The surface this binder came to cover lay on a tetratricopeptide repeat protein from the Terrabacteria group. It was a patch of helix and neighbouring loop, where greasy side chains mingled with charged and polar ones.

The target sequence: MTDAYDLYQQGREHLKRGMAAQATVALEKAKRLEPDKASIREALGIAYFRIQRWSEAEAEFRVVLELSPTDDYAHYALGRTLEKLGRDAEANGHYKLASSMSPSTERYADRIMDLEPPEPDGSNPT

The starting design, a minibinder of 63 residues: SDEELRERLKREYREYAGKDPSEEDLARLVASYQALVELMGPNPDPKPADDFTLELIRKIVAE

Every structure and binding outcome here was a prediction, with no laboratory measurement behind it. Each variant was made from the best design so far, the template, and compared with it. The starting design, our first template, could not be placed on the target with any certainty.

## Positions 56, 59 and 63

Mutating the binder's Leu56 to Glu, Lys59 to Arg and Glu63 to Pro was predicted to diminish binding. The first two lay in helix 3 and the third at the chain's end. Neither design docked reliably, so contacts offered no explanation.

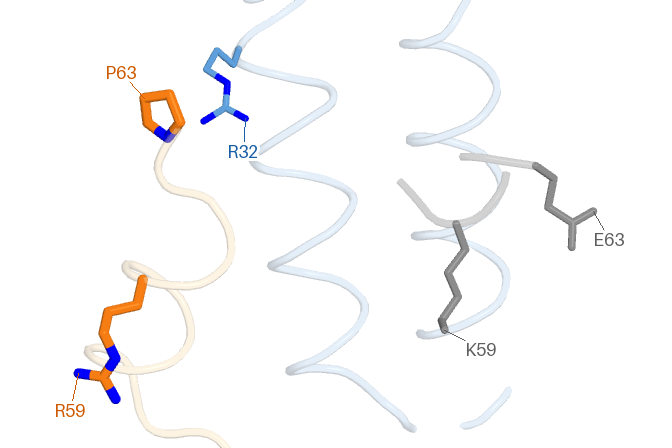
Lys59 to Arg and Glu63 to Pro with target Arg32, the old binder laid onto the new pose; old side chains are gray, new ones orange and target residues blue. Each close-up shows one of several predicted models, with close polar atoms joined by dashes; only those that persist from model to model count as bonds in the text.

## Position 36

Leu36 to Val, in the binder's helix 2, also diminished predicted binding. Valine is shorter and less comfortable in a helix, which may have mattered, but the binder's placement remained uncertain.

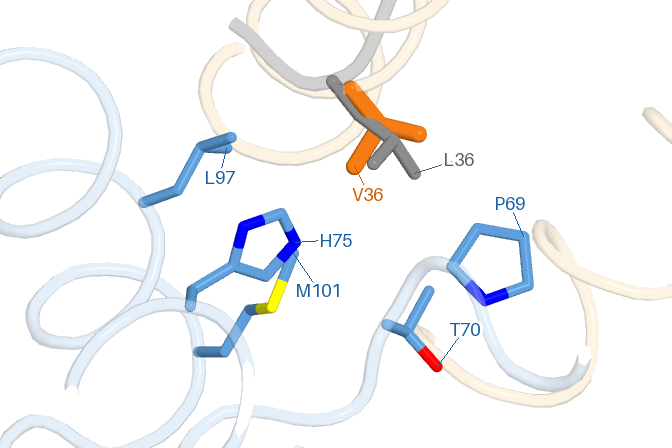
Leu36 to Val with target Pro69, Thr70, His75, Leu97 and Met101.

## Positions 40, 55 and 59

The next variant combined Met40 to Trp, Glu55 to Leu and Lys59 to Asp, and its expected binding fell. It added bulk to helix 2 and rearranged the charges on helix 3. With no dependable complex, I could not single out a cause.

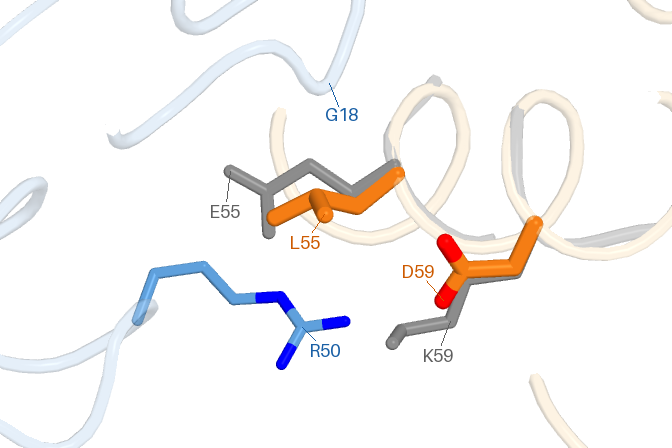
Lys59 to Asp and Glu55 to Leu with target Gly18 and Arg50, the old binder laid onto the new pose.

## Position 36 again

With Leu36 to Asp, binding was predicted to diminish. Aspartate puts a charge in place of a greasy group and is a poor helix former. Either could have hurt, though there were no trustworthy contacts to check.

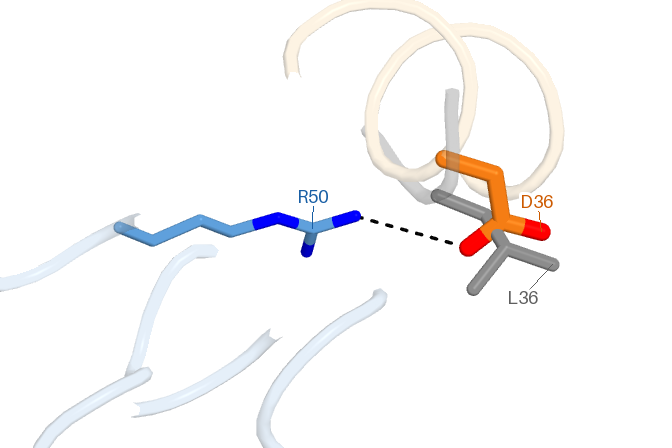
Leu36 to Asp with target Arg50, the old binder overlaid on the new pose.

## Position 56

Leu56 to Lys lowered computed binding. This mutation brought a positive charge to a hydrophobic position in helix 3, and the binder still found no clear seat on the target.

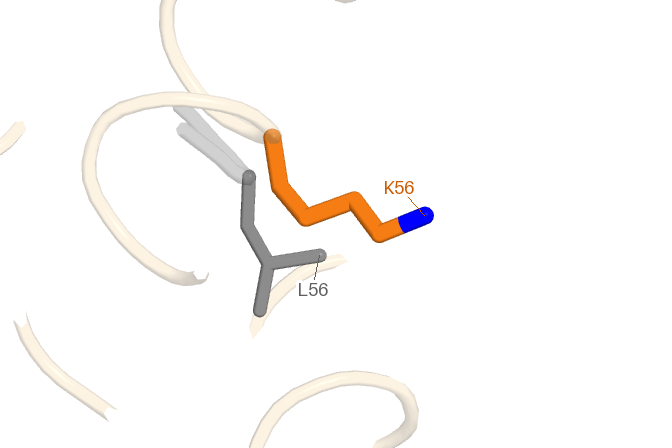
Leu56 to Lys, the old binder laid onto the new pose, with no target residue near enough to draw.

## Position 39

For Leu39 to Glu, the prediction was diminished binding. Helix 2 traded a nonpolar side chain for an acid, but the docking was too doubtful to say what either touched.

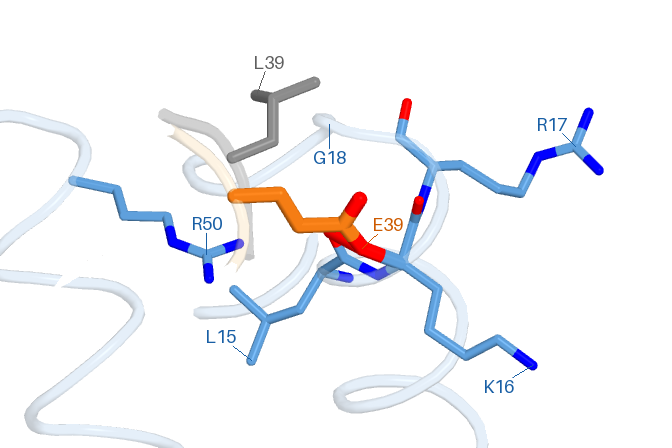
Leu39 to Glu with target Leu15 through Gly18 and Arg50, the old binder overlaid on the new pose.

## Position 59

Lys59 to Leu was predicted to weaken binding. It removed a positive charge from helix 3, although without a settled pose I could not tie that charge to a partner.

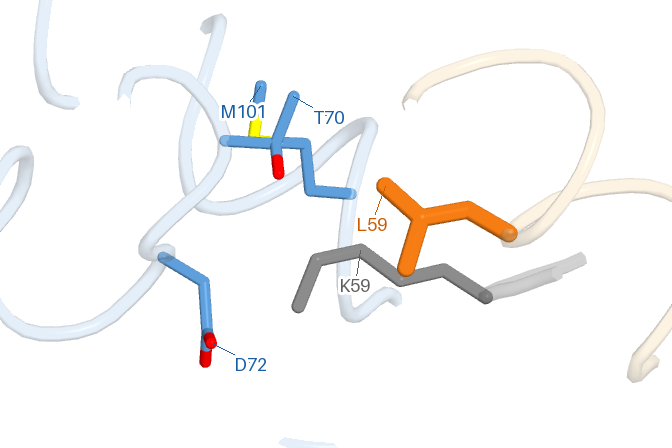
Lys59 to Leu with target Thr70, Asp72 and Met101.

## Positions 39, 59 and 63

Together, Leu39 to Tyr, Lys59 to Asp and Glu63 to Arg diminished modelled binding. An aromatic ring and two charge reversals left the placement unresolved, and their effects could not be separated.

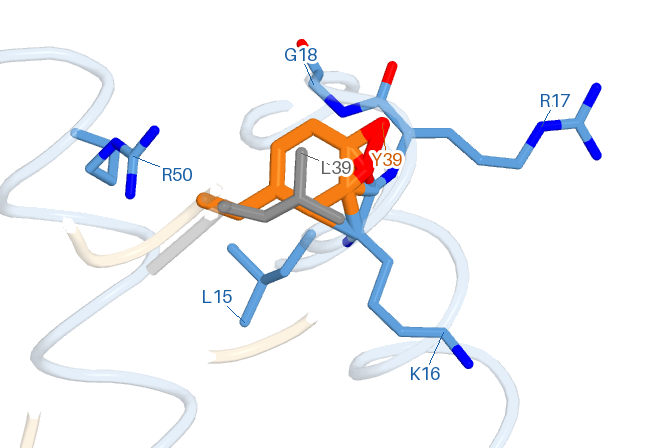
Leu39 to Tyr with target Leu15 through Gly18 and Arg50, the old binder laid onto the new pose.

## Position 43

Asn43 to Leu, in the loop after the binder's helix 2, reduced predicted binding. Asparagine often supports turns, so the loop may have suffered, but no reliable interface emerged. The starting design remained the template.

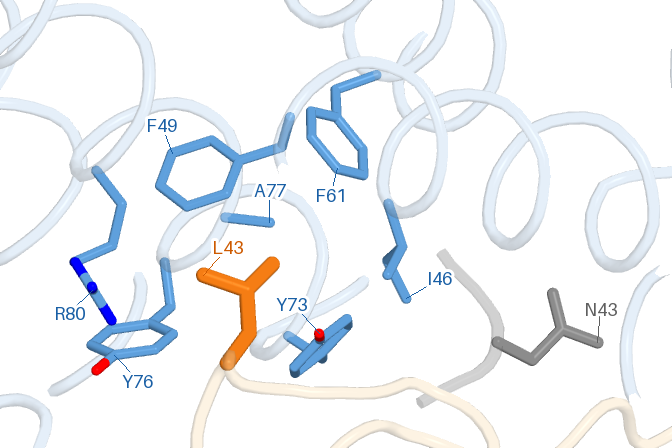
Leu replacing Asn43, overlaid on the new pose, with target Ile46, Phe49, Phe61, Tyr73, Tyr76, Ala77 and Arg80.

## Position 46

Pro46 to Gln was predicted to boost binding greatly, and this variant became the template. The binder now had a credible pose, with helices 2 and 3 against the target, including its Pro69–Thr70 loop and the helix bearing Leu97 and Met101.

Yet Gln46, at the start of helix 3, made no lasting contact with the target. Proline restricts the backbone and lacks an amide hydrogen, so replacing it perhaps let that helix settle differently. The contacts themselves did not explain the gain.

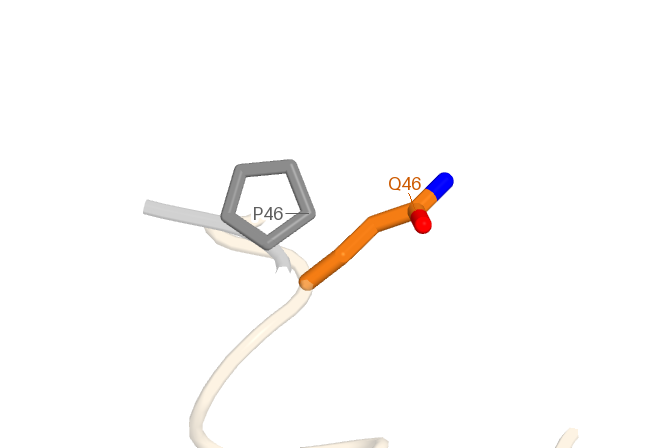
Pro46 to Gln, the old binder laid onto the new pose, with no target residue close enough to show.

## Position 52

Phe52 to Ala sharply diminished predicted binding. In the template, this ring on helix 3 rested against the target's Pro69, Thr70, Leu97 and Met101, bridging loop and helix. With only a methyl group there, the binder lost its defined pose, suggesting that the ring was an anchor.

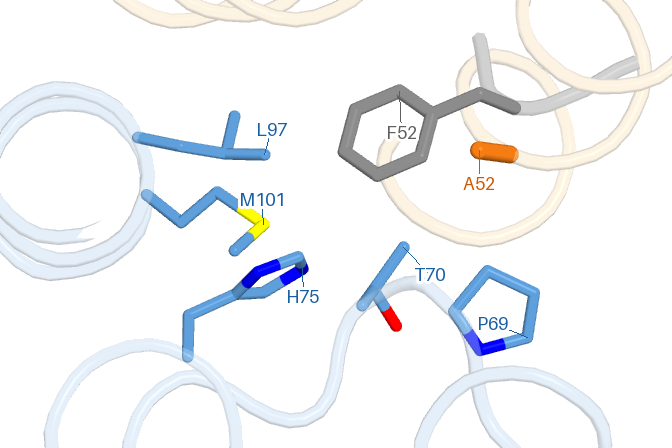
Phe52 to Ala with target Pro69, Thr70, His75, Leu97 and Met101.

## Position 52 again

A large drop in binding was also predicted for Phe52 to Leu. Leucine kept the contact with the target's Pro69 but lost Thr70, Leu97 and Met101. The binder's Lys59 gained packing against Thr70, without making up the difference. Being hydrophobic was apparently not enough; the patch seemed to need the ring's breadth.

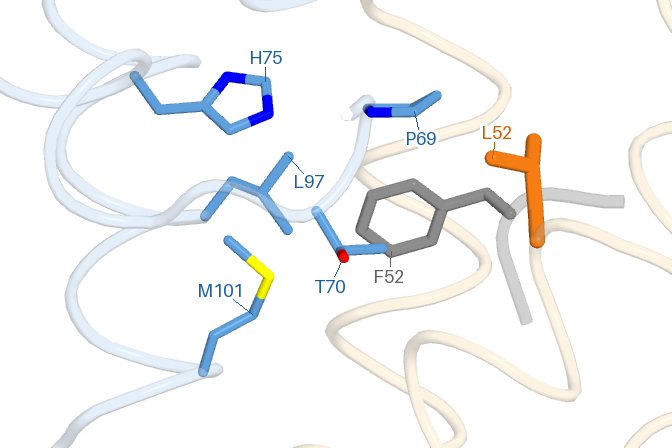
Phe52 to Leu with target Pro69, Thr70, His75, Leu97 and Met101.

## Position 38

Glu38 to Arg was predicted to diminish binding greatly. The glutamate, on helix 2, had formed a salt bridge with the target's Lys96. Arginine, carrying the same charge as that lysine, found no stable partner, and the binder shifted.

Its Arg28 moved a hydrogen bond from the backbone of target Met101 to that of Ser100. Its Ala35 lost target Lys96 and its Phe52 lost Thr70, while its Leu36 and Leu39 picked up Pro69 and Leu97, respectively. I inferred that the charge pair had helped hold the helix in register.

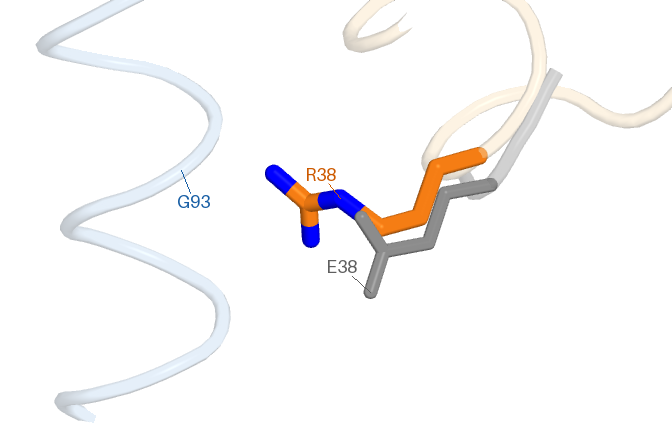
Glu38 to Arg with target Gly93, the old binder laid onto the new pose.

## Position 39 revisited

Expected binding fell steeply with Leu39 to Gln. The leucine had nestled against the target's Glu90, Gly93 and His94, and with glutamine the pose became unreliable. Glycine leaves a shallow hollow on a helix, which a nonpolar side chain probably filled better than an amide.

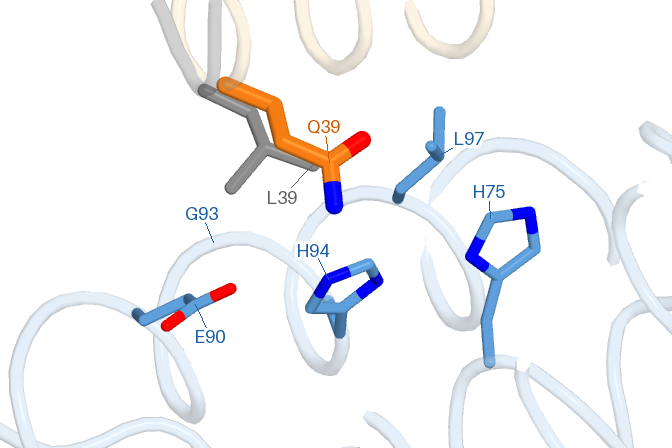
Leu39 to Gln with target His75, Glu90, Gly93, His94 and Leu97, the variant laid onto the earlier pose.

## Position 55

Glu55 to Ala boosted predicted binding and was carried into the new template. The glutamate, on helix 3, had leaned on the target's Thr70, whereas alanine only grazed it. So less contact accompanied a better result. Alanine may have stabilized the helix, or removed an acid unwelcome near the target's Asp71 and Asp72.

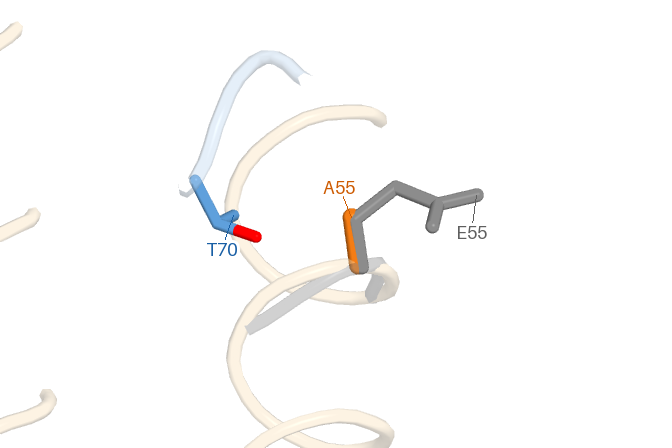
Glu55 to Ala with target Thr70.

## Positions 32, 39 and 52

Combining Ser32 to Asp, Leu39 to Val and Phe52 to Ile was predicted to diminish binding severely. The binder's Ser32 had hydrogen-bonded to target Ser100 and the backbone of Met101. Its Leu39 had covered Gly93 and His94, and its Phe52 had spanned Pro69, Thr70, Leu97 and Met101.

The variant no longer docked convincingly. Shrinking both hydrophobic residues was a plausible cause, given the earlier results, but the new aspartate could have contributed too.

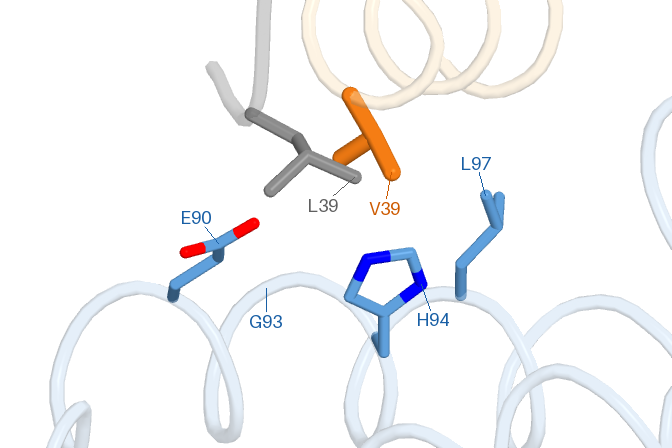
Leu39 to Val with target Glu90, Gly93, His94 and Leu97.

## Positions 36, 56 and 58

Leu36 to Tyr, Leu56 to Phe and Arg58 to Lys together were predicted to boost binding, and all three were kept. The binder's Tyr36 lay against target Leu97, and its Phe56 against Thr70 and Met101, just as the leucines had. Neither residue at position 58 engaged the target consistently.

Elsewhere, the binder's Ala31 gained contact with target Ser100, while its Ser32 lost the hydrogen bonds to Ser100 and Met101. The larger rings may have covered the same partners more fully, but no mutation could claim the credit alone.

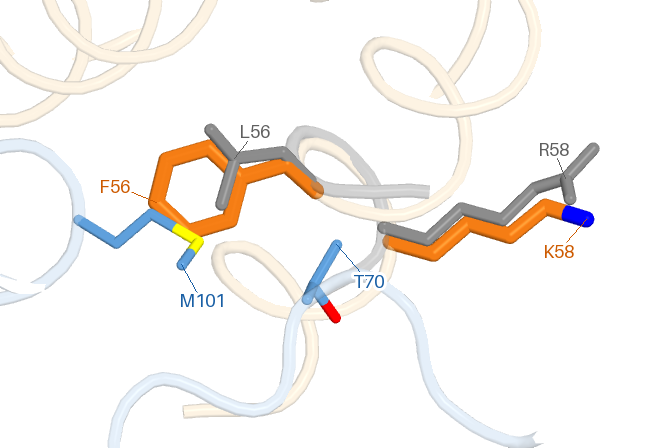
Leu56 to Phe and Arg58 to Lys with target Thr70 and Met101.

## The resulting design

That variant was the best overall. It carried Leu36 to Tyr, Pro46 to Gln, Glu55 to Ala, Leu56 to Phe and Arg58 to Lys, and was predicted to bind far better than the start, with a well-defined interface.

Its sequence: SDEELRERLKREYREYAGKDPSEEDLARLVASYQAYVELMGPNPDQKPADDFTLAFIKKIVAE

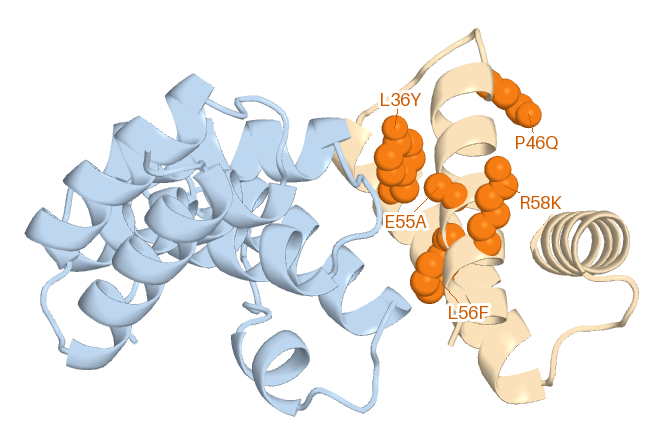
The whole final complex, target pale blue and binder pale orange, with side chains that differ from the start as orange spheres.

So what did this target want? The predictions favored hydrophobic cover from its Pro69 and Thr70 across to Leu97 and Met101. On the binder, that meant phenylalanine at 52, flanked by large hydrophobic residues at 36 and 56, where rings did well in combination. Leucine at 39 suited target Gly93 and His94, while the small Ala31 and Ala35 fitted against Ser100 and against Lys96 and Leu97, respectively.

Around that core, the predictions favored an acid at binder position 38 for target Lys96. The binder's Lys59 formed a salt bridge with Asp72 and a hydrogen bond to the Thr70 backbone, and its Arg28 bonded to the Met101 backbone and rested on Pro103. Glutamine was preferred to proline at 46, and alanine to glutamate at 55.

The clearest things to avoid, by these predictions, were a smaller side chain at 52, a polar one at 39 and a positive charge at 38.